The starting design is a 65-residue minibinder with two helices, modelled against the tellurite resistance protein TerB from Streptomyces.

Starting binder: DFPNYPLREKDFKSTEEAEKAIKERIKYFYSKAKKAKSKKDRKYYTKRLKSVLDLYLYFIVFFKN

TerB target: MSKEIQDWLAQRKAAFRGAPYRDASMAMCALVATADGSVHPAERKRVESLIEGHERLKHFPPDQLLRLFNRHIDRLSGDFRRARGGVLREIAKVRDQPALARAVIRTGVVIAGADGHYAHAERQVIHEVCQLLNVSPTEFGP

Here is the predicted structure of the unmutated complex.
Amino acid sequence: MSKEIQDWLAQRKAAFRGAPYRDASMAMCALVATADGSVHPAERKRVESLIEGHERLKHFPPDQLLRLFNRHIDRLSGDFRRARGGVLREIAKVRDQPALARAVIRTGVVIAGADGHYAHAERQVIHEVCQLLNVSPTEFGP
Amino acid sequence: DFPNYPLREKDFKSTEEAEKAIKERIKYFYSKAKKAKSKKDRKYYTKRLKSVLDLYLYFIVFFKN
């Protein structure tokens, strides 16, 4: 692989340490965790495990990630429709960076279920975000 | 010619096979862009190369750790 390509990749990898990726990832987790209008304990536990152990998020302080996620959950527990618009706007921050967009969507897939079977509501959320970010849902299964 | 469809986990036996396929796409489009005789062809192959590089970046982050 040429030095030019290696330099290009290194420059783009820095975006995974940036605030847009951090913010979109936590908003995505919250959106999936509340897909049917309530917070599911299993999804909350998966988000906590993701924050503590996943390579793509380990560059951020875990307390910072948890605060962002919980802020979205708190707002969604209040005025759900209004808060949901804000969550979608945070996700949209990565619309112009296809690698980040795919990573954010994959984070939601992991939260929804590791076995590839999702509840209907979670599948609809994932497809909605795919449309928002201009990514085909077929990349992530049925 | 290389397909422009998205990479899926189920299309490959292993992460090593998937990475090899992605790297072959990168090599192909890089060579075509470098050898392009016209500005139009160079722009096209550069765009295709950037698309595959975005895919590889996603692969590295999610599948190689």

The binder's second helix supplies most of the interface. Its L53, Y56 and L57 lie along the target helix that carries I5, W8, L9 and F16, while its Y58 and F62 meet another target helix at A103 and R106. From the first helix, binder K23 and Y30 reach the target's N-terminal end, and in a loop, binder E9 forms a salt bridge with target R106. All structures and binding effects here are model predictions, so experiments might show something different.

With F62->W, predicted affinity rises. The phenylalanine sits against target H54, R56, A103 and R106. Tryptophan keeps these neighbours, adds target T107 and makes a backbone hydrogen bond with target R56. Its larger ring system probably fills this site more completely. The variant becomes the reference, the best design so far, on which further changes are made and judged.

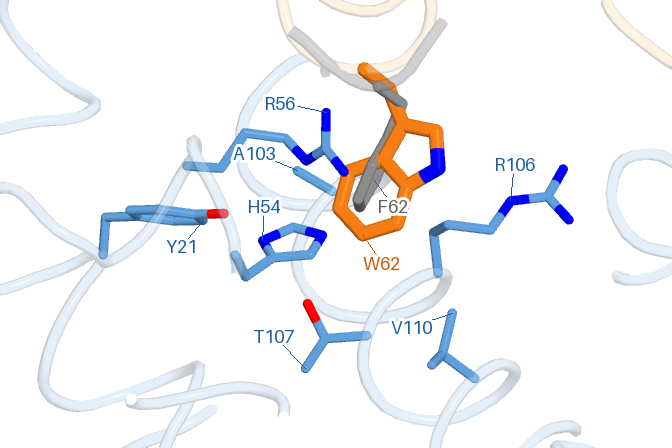
F62->W, with the old side chain in gray, the new one in orange and target residues, including H54, R56, R106 and T107, in blue. Dashes in these pictures mark polar contacts in a single prediction; the discussion ignores those that don't recur across predictions.

The pair T15->L/L55->Y is predicted to be advantageous. Binder position 15, in the first helix, has no lasting contact with the target in either form. At position 55, tyrosine takes over leucine's contact with target R102, and an aromatic ring can be a good partner for arginine's flat guanidinium group. Elsewhere, binder E9 gains a backbone hydrogen bond with target E139, while binder Y58 loses a hydrogen bond to target R106. Neither change can be credited alone, and both enter the reference.

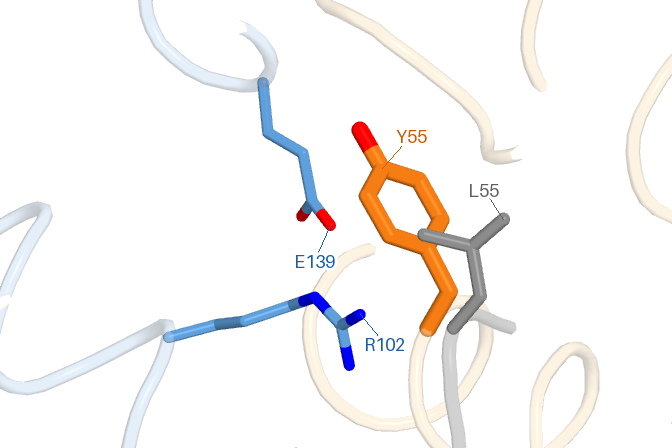
L55->Y, shown with target R102 and E139.

For E9->Y/Y55->E, the predicted effect is strongly negative. Binder E9 had offered a salt bridge to target R106 and a backbone hydrogen bond to target E139, and binder Y55 had rested on target R102. Neither replacement stays in touch with the target, and binder R8 also lets go of target T138 and E139. Glutamate might seem a natural partner for target R102, but no salt bridge forms. Both changes are dropped.

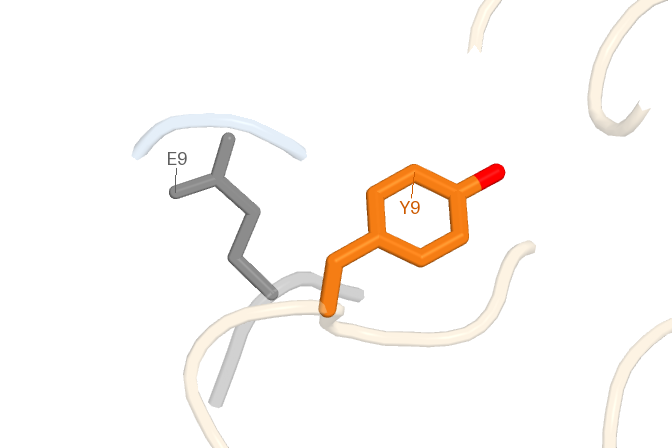
E9->Y, with the old binder laid onto the new pose and no target residue near enough to draw.

Y55->F/W62->F is predicted to destabilize the complex. Binder F55 still meets target R102, but the smaller ring at position 62 gives up target H54 and T107 while touching target R56. This fits the earlier preference for tryptophan, although the pair cannot reveal how much each change costs. The reference keeps Y55 and W62.

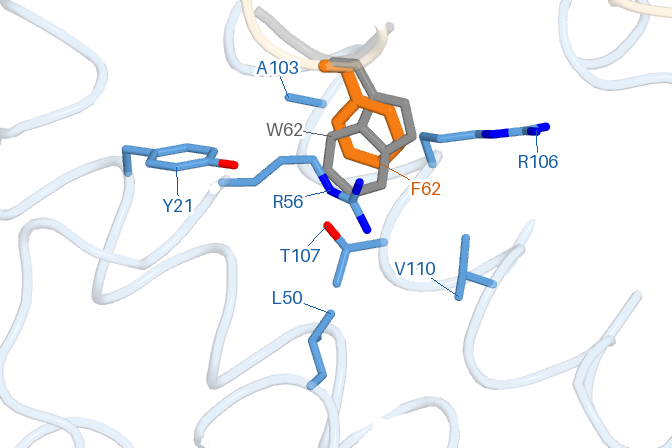
W62->F among target residues that include R56, A103, R106 and T107.

With E9->K/Y56->R, predicted affinity falls sharply. Lysine puts a positive charge where the binder had paired with target R106, and the salt bridge disappears. Arginine at binder position 56 loses the tyrosine's contacts with target M1 and L9, nonpolar side chains that probably suit a ring better than a charge. The binder also shifts on the target. Either change could be responsible, and neither is kept.

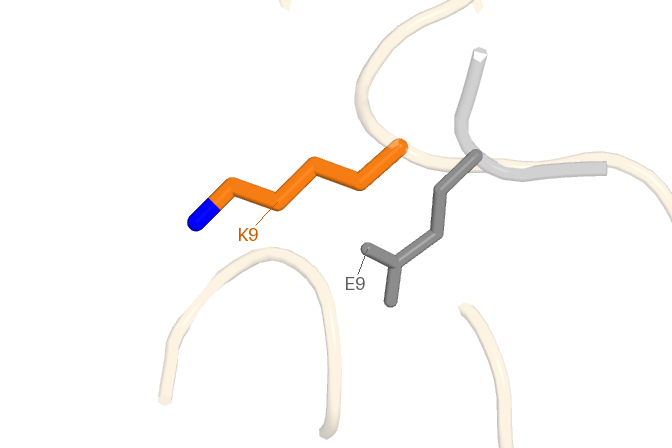
E9->K, with the old binder superimposed on the new pose and no target residue within drawing range.

On its own, Y55->F is predicted to be harmful. Both rings lie against target R102, so the local contacts do not explain why the hydroxyl matters. Farther off, binder Y30 trades target E4 and I5 for target M1. This variant does isolate a preference for tyrosine over phenylalanine, and Y55 stays.

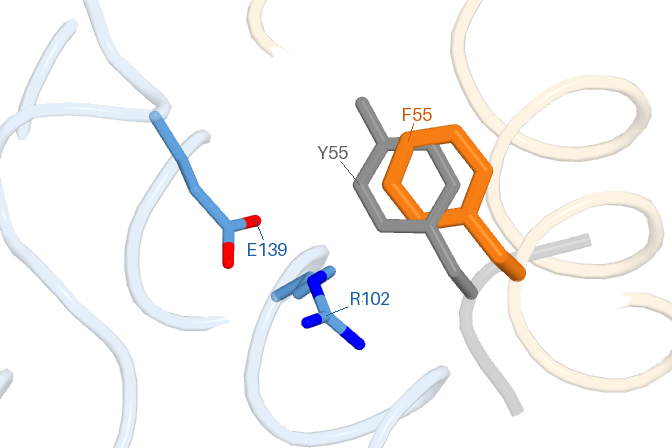
Y55->F beside target R102 and E139.

L57->W is predicted to be severely damaging. The leucine nestles among target L9, R12, K13, F16 and A99, bridging two helices, whereas tryptophan retains only K13 and F16 of that set. Hydrogen bonds from binder E9 to target E139 and from binder Y30 to target E4 are lost too. The indole is probably too bulky for this space and disturbs how the binder sits, and the reference is left as it was.

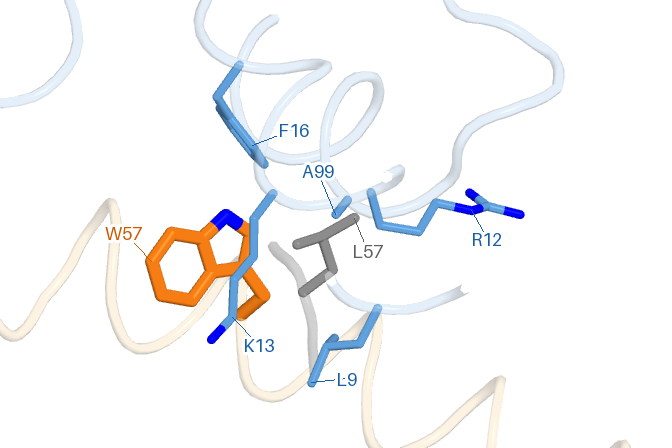
L57->W with target L9, R12, K13, F16 and A99.

At the same position, L57->V is predicted to be tolerated, with little difference either way. Valine loses target F16 but gains target W8 and keeps the leucine's other partners. The site thus appears to accept a smaller aliphatic group much more readily than a large aromatic one. Without a clear gain, L57 remains.

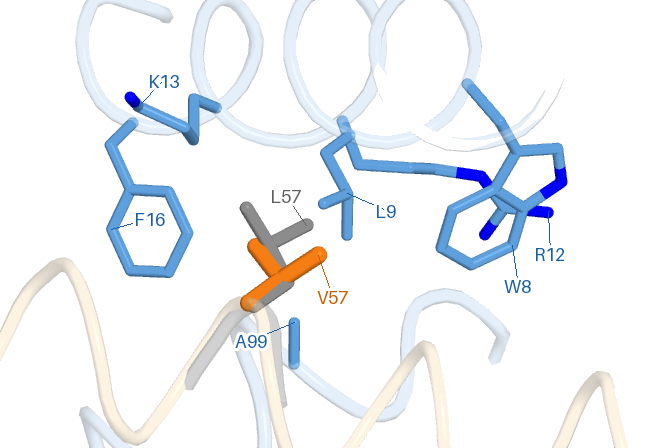
L57->V with target W8, L9, R12, K13, F16 and A99.

A18->L is predicted to stabilize the complex. Neither residue at this first-helix position makes a persistent contact with the target, and binder E9 even loses its backbone hydrogen bond to target E139, so the interface offers no explanation. Leucine may improve packing within the binder, though that is conjecture. The change joins the reference.

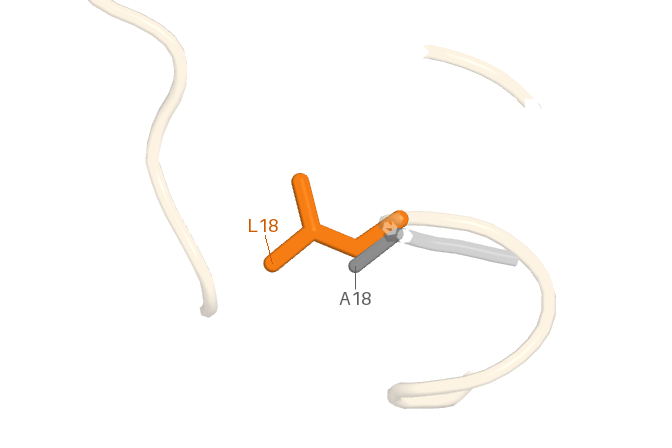
A18->L, with no target residue close enough to appear.

The predicted effect of Y58->E/F63->A is strongly negative. Binder Y58 had spread across target A99, R102, A103 and R106. Glutamate keeps only A103 of these and forms salt bridges with target R12 and R56 as the binder moves. Alanine, meanwhile, gives up the contact that binder F63 makes with target R106 in the reference. The new charge pairs apparently cannot make up for the missing rings, though the two changes' shares are unknown. Both are discarded.

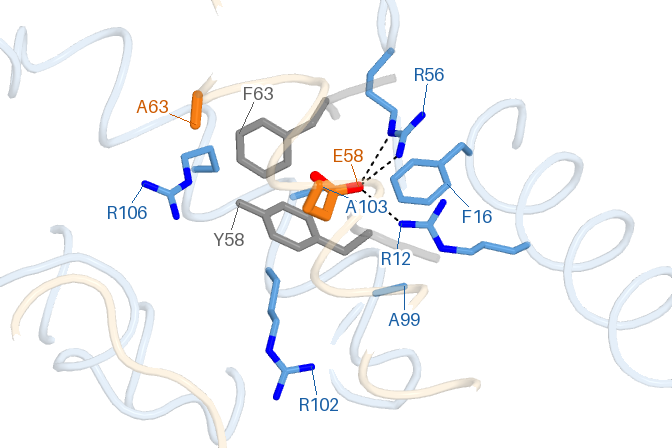
Y58->E/F63->A, with target residues including R12, R56, A103 and R106.

Predicted affinity falls with I26->H. Isoleucine, in the binder's first helix, touches target M1, and histidine reaches target I5 as well. However, nearby binder Y30 loses both its contact with target I5 and its hydrogen bond to target E4. The more polar ring may be unsettling a useful neighbour. The reference retains I26.

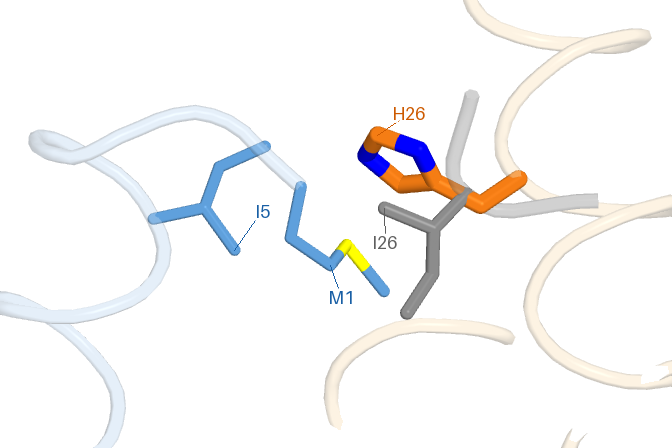
I26->H next to target M1 and I5.

L53->I is predicted to be damaging. In the reference, this leucine leans on target W8. Isoleucine adds target I5 and L9, and binder D54 gains a salt bridge with target R12, so the contacts do not account for the result. One possibility is that isoleucine, which branches close to the backbone, fits this helical position less comfortably. L53 is kept.

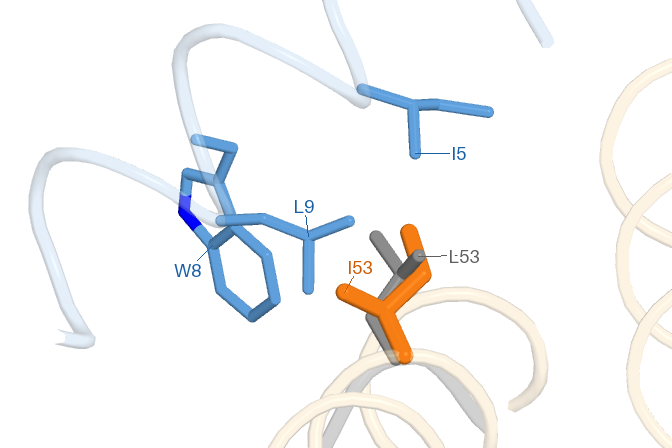
L53->I alongside target I5, W8 and L9.

F63->Y is predicted to be harmless, leaving the design about level with the reference. Phenylalanine lies against target R106, whereas tyrosine hydrogen-bonds to it. Either aromatic residue seems an adequate partner for this arginine, and the change is not adopted.

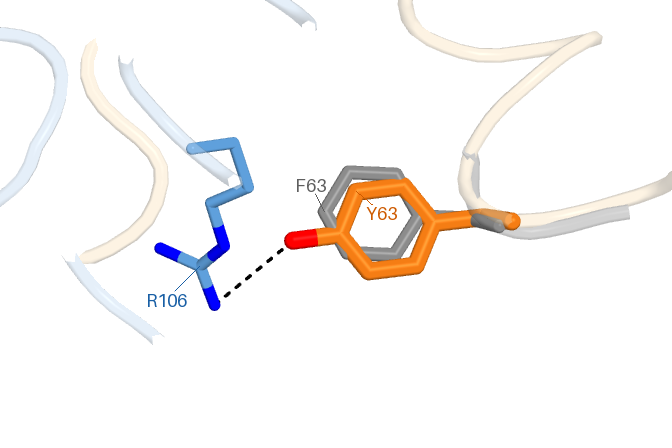
F63->Y with target R106.

With F63->D, predicted affinity falls steeply. Aspartate replaces the ring's contact with a salt bridge to target R106, which looks attractive on paper. Yet charged groups pay a price for shedding water, and this short side chain offers little surface to cover the arginine. The ring is probably worth more than the charge pair, and F63 stays.

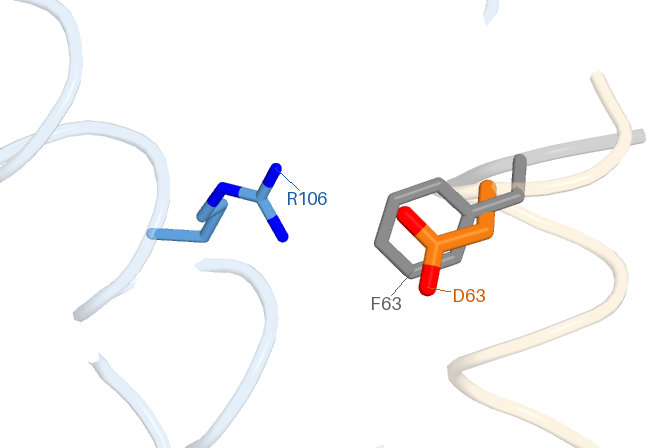
F63->D beside target R106.

F63->S is predicted to destabilize the complex greatly. Serine makes no sustained contact with the target, and the binder's first helix loses contacts with target M1 and E4. Taken with the tyrosine and aspartate variants, this suggests that position 63 needs a large, probably aromatic side chain. The reference is unchanged.

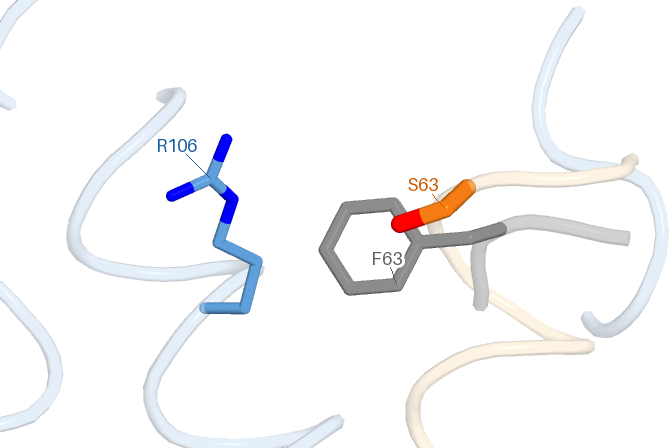
F63->S, shown with target R106.

N65->F leaves predicted affinity essentially where it was. The binder's terminal asparagine rests against target E55, while phenylalanine only grazes target E55 and R56. The ring seems to find no pocket at this edge of the interface, and the change is not carried forward.

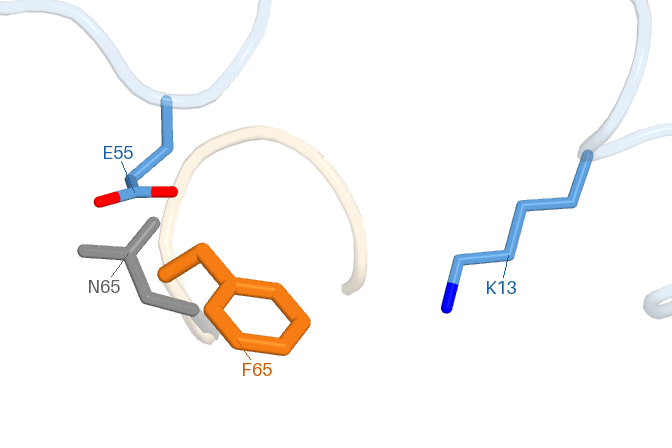
N65->F with target K13 and E55.

The best design overall carries T15->L/A18->L/L55->Y/F62->W. Its predicted affinity is far above that of the starting design, and its interface is modelled with confidence.

Final binder: DFPNYPLREKDFKSLEELEKAIKERIKYFYSKAKKAKSKKDRKYYTKRLKSVLDYYLYFIVWFKN

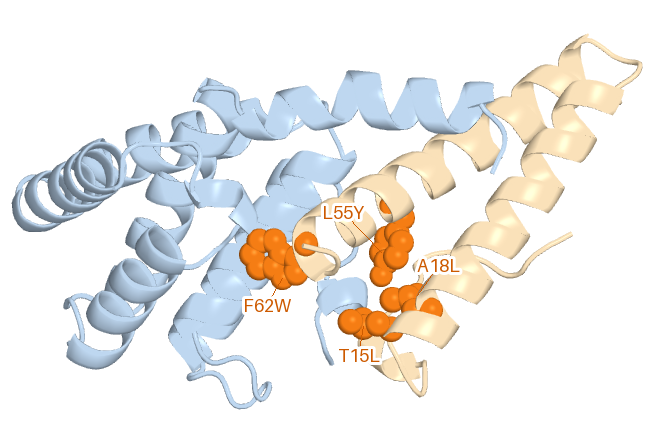
The whole final complex, with the target in pale blue, the binder in pale orange and the side chains that differ from the start as orange spheres.

Against TerB, the predictions favor a binder helix that presents aliphatic side chains to the target's N-terminal helix and aromatic ones around target R102 and R106. On the binder, that means leucine at 53, leucine or valine at 57, tyrosine at 55, tryptophan at 62, and phenylalanine or tyrosine at 63. They also favor keeping binder E9 for its salt bridge to target R106, and binder Y56 and Y58 for their packing, although each of these was changed only as part of a pair. In the binder's first helix, isoleucine is preferred to histidine at 26, and leucine is favored at 18 despite lying away from the target. The things to avoid are tryptophan's bulk at 57, isoleucine at 53 and a small polar residue at 63, even one that makes a salt bridge.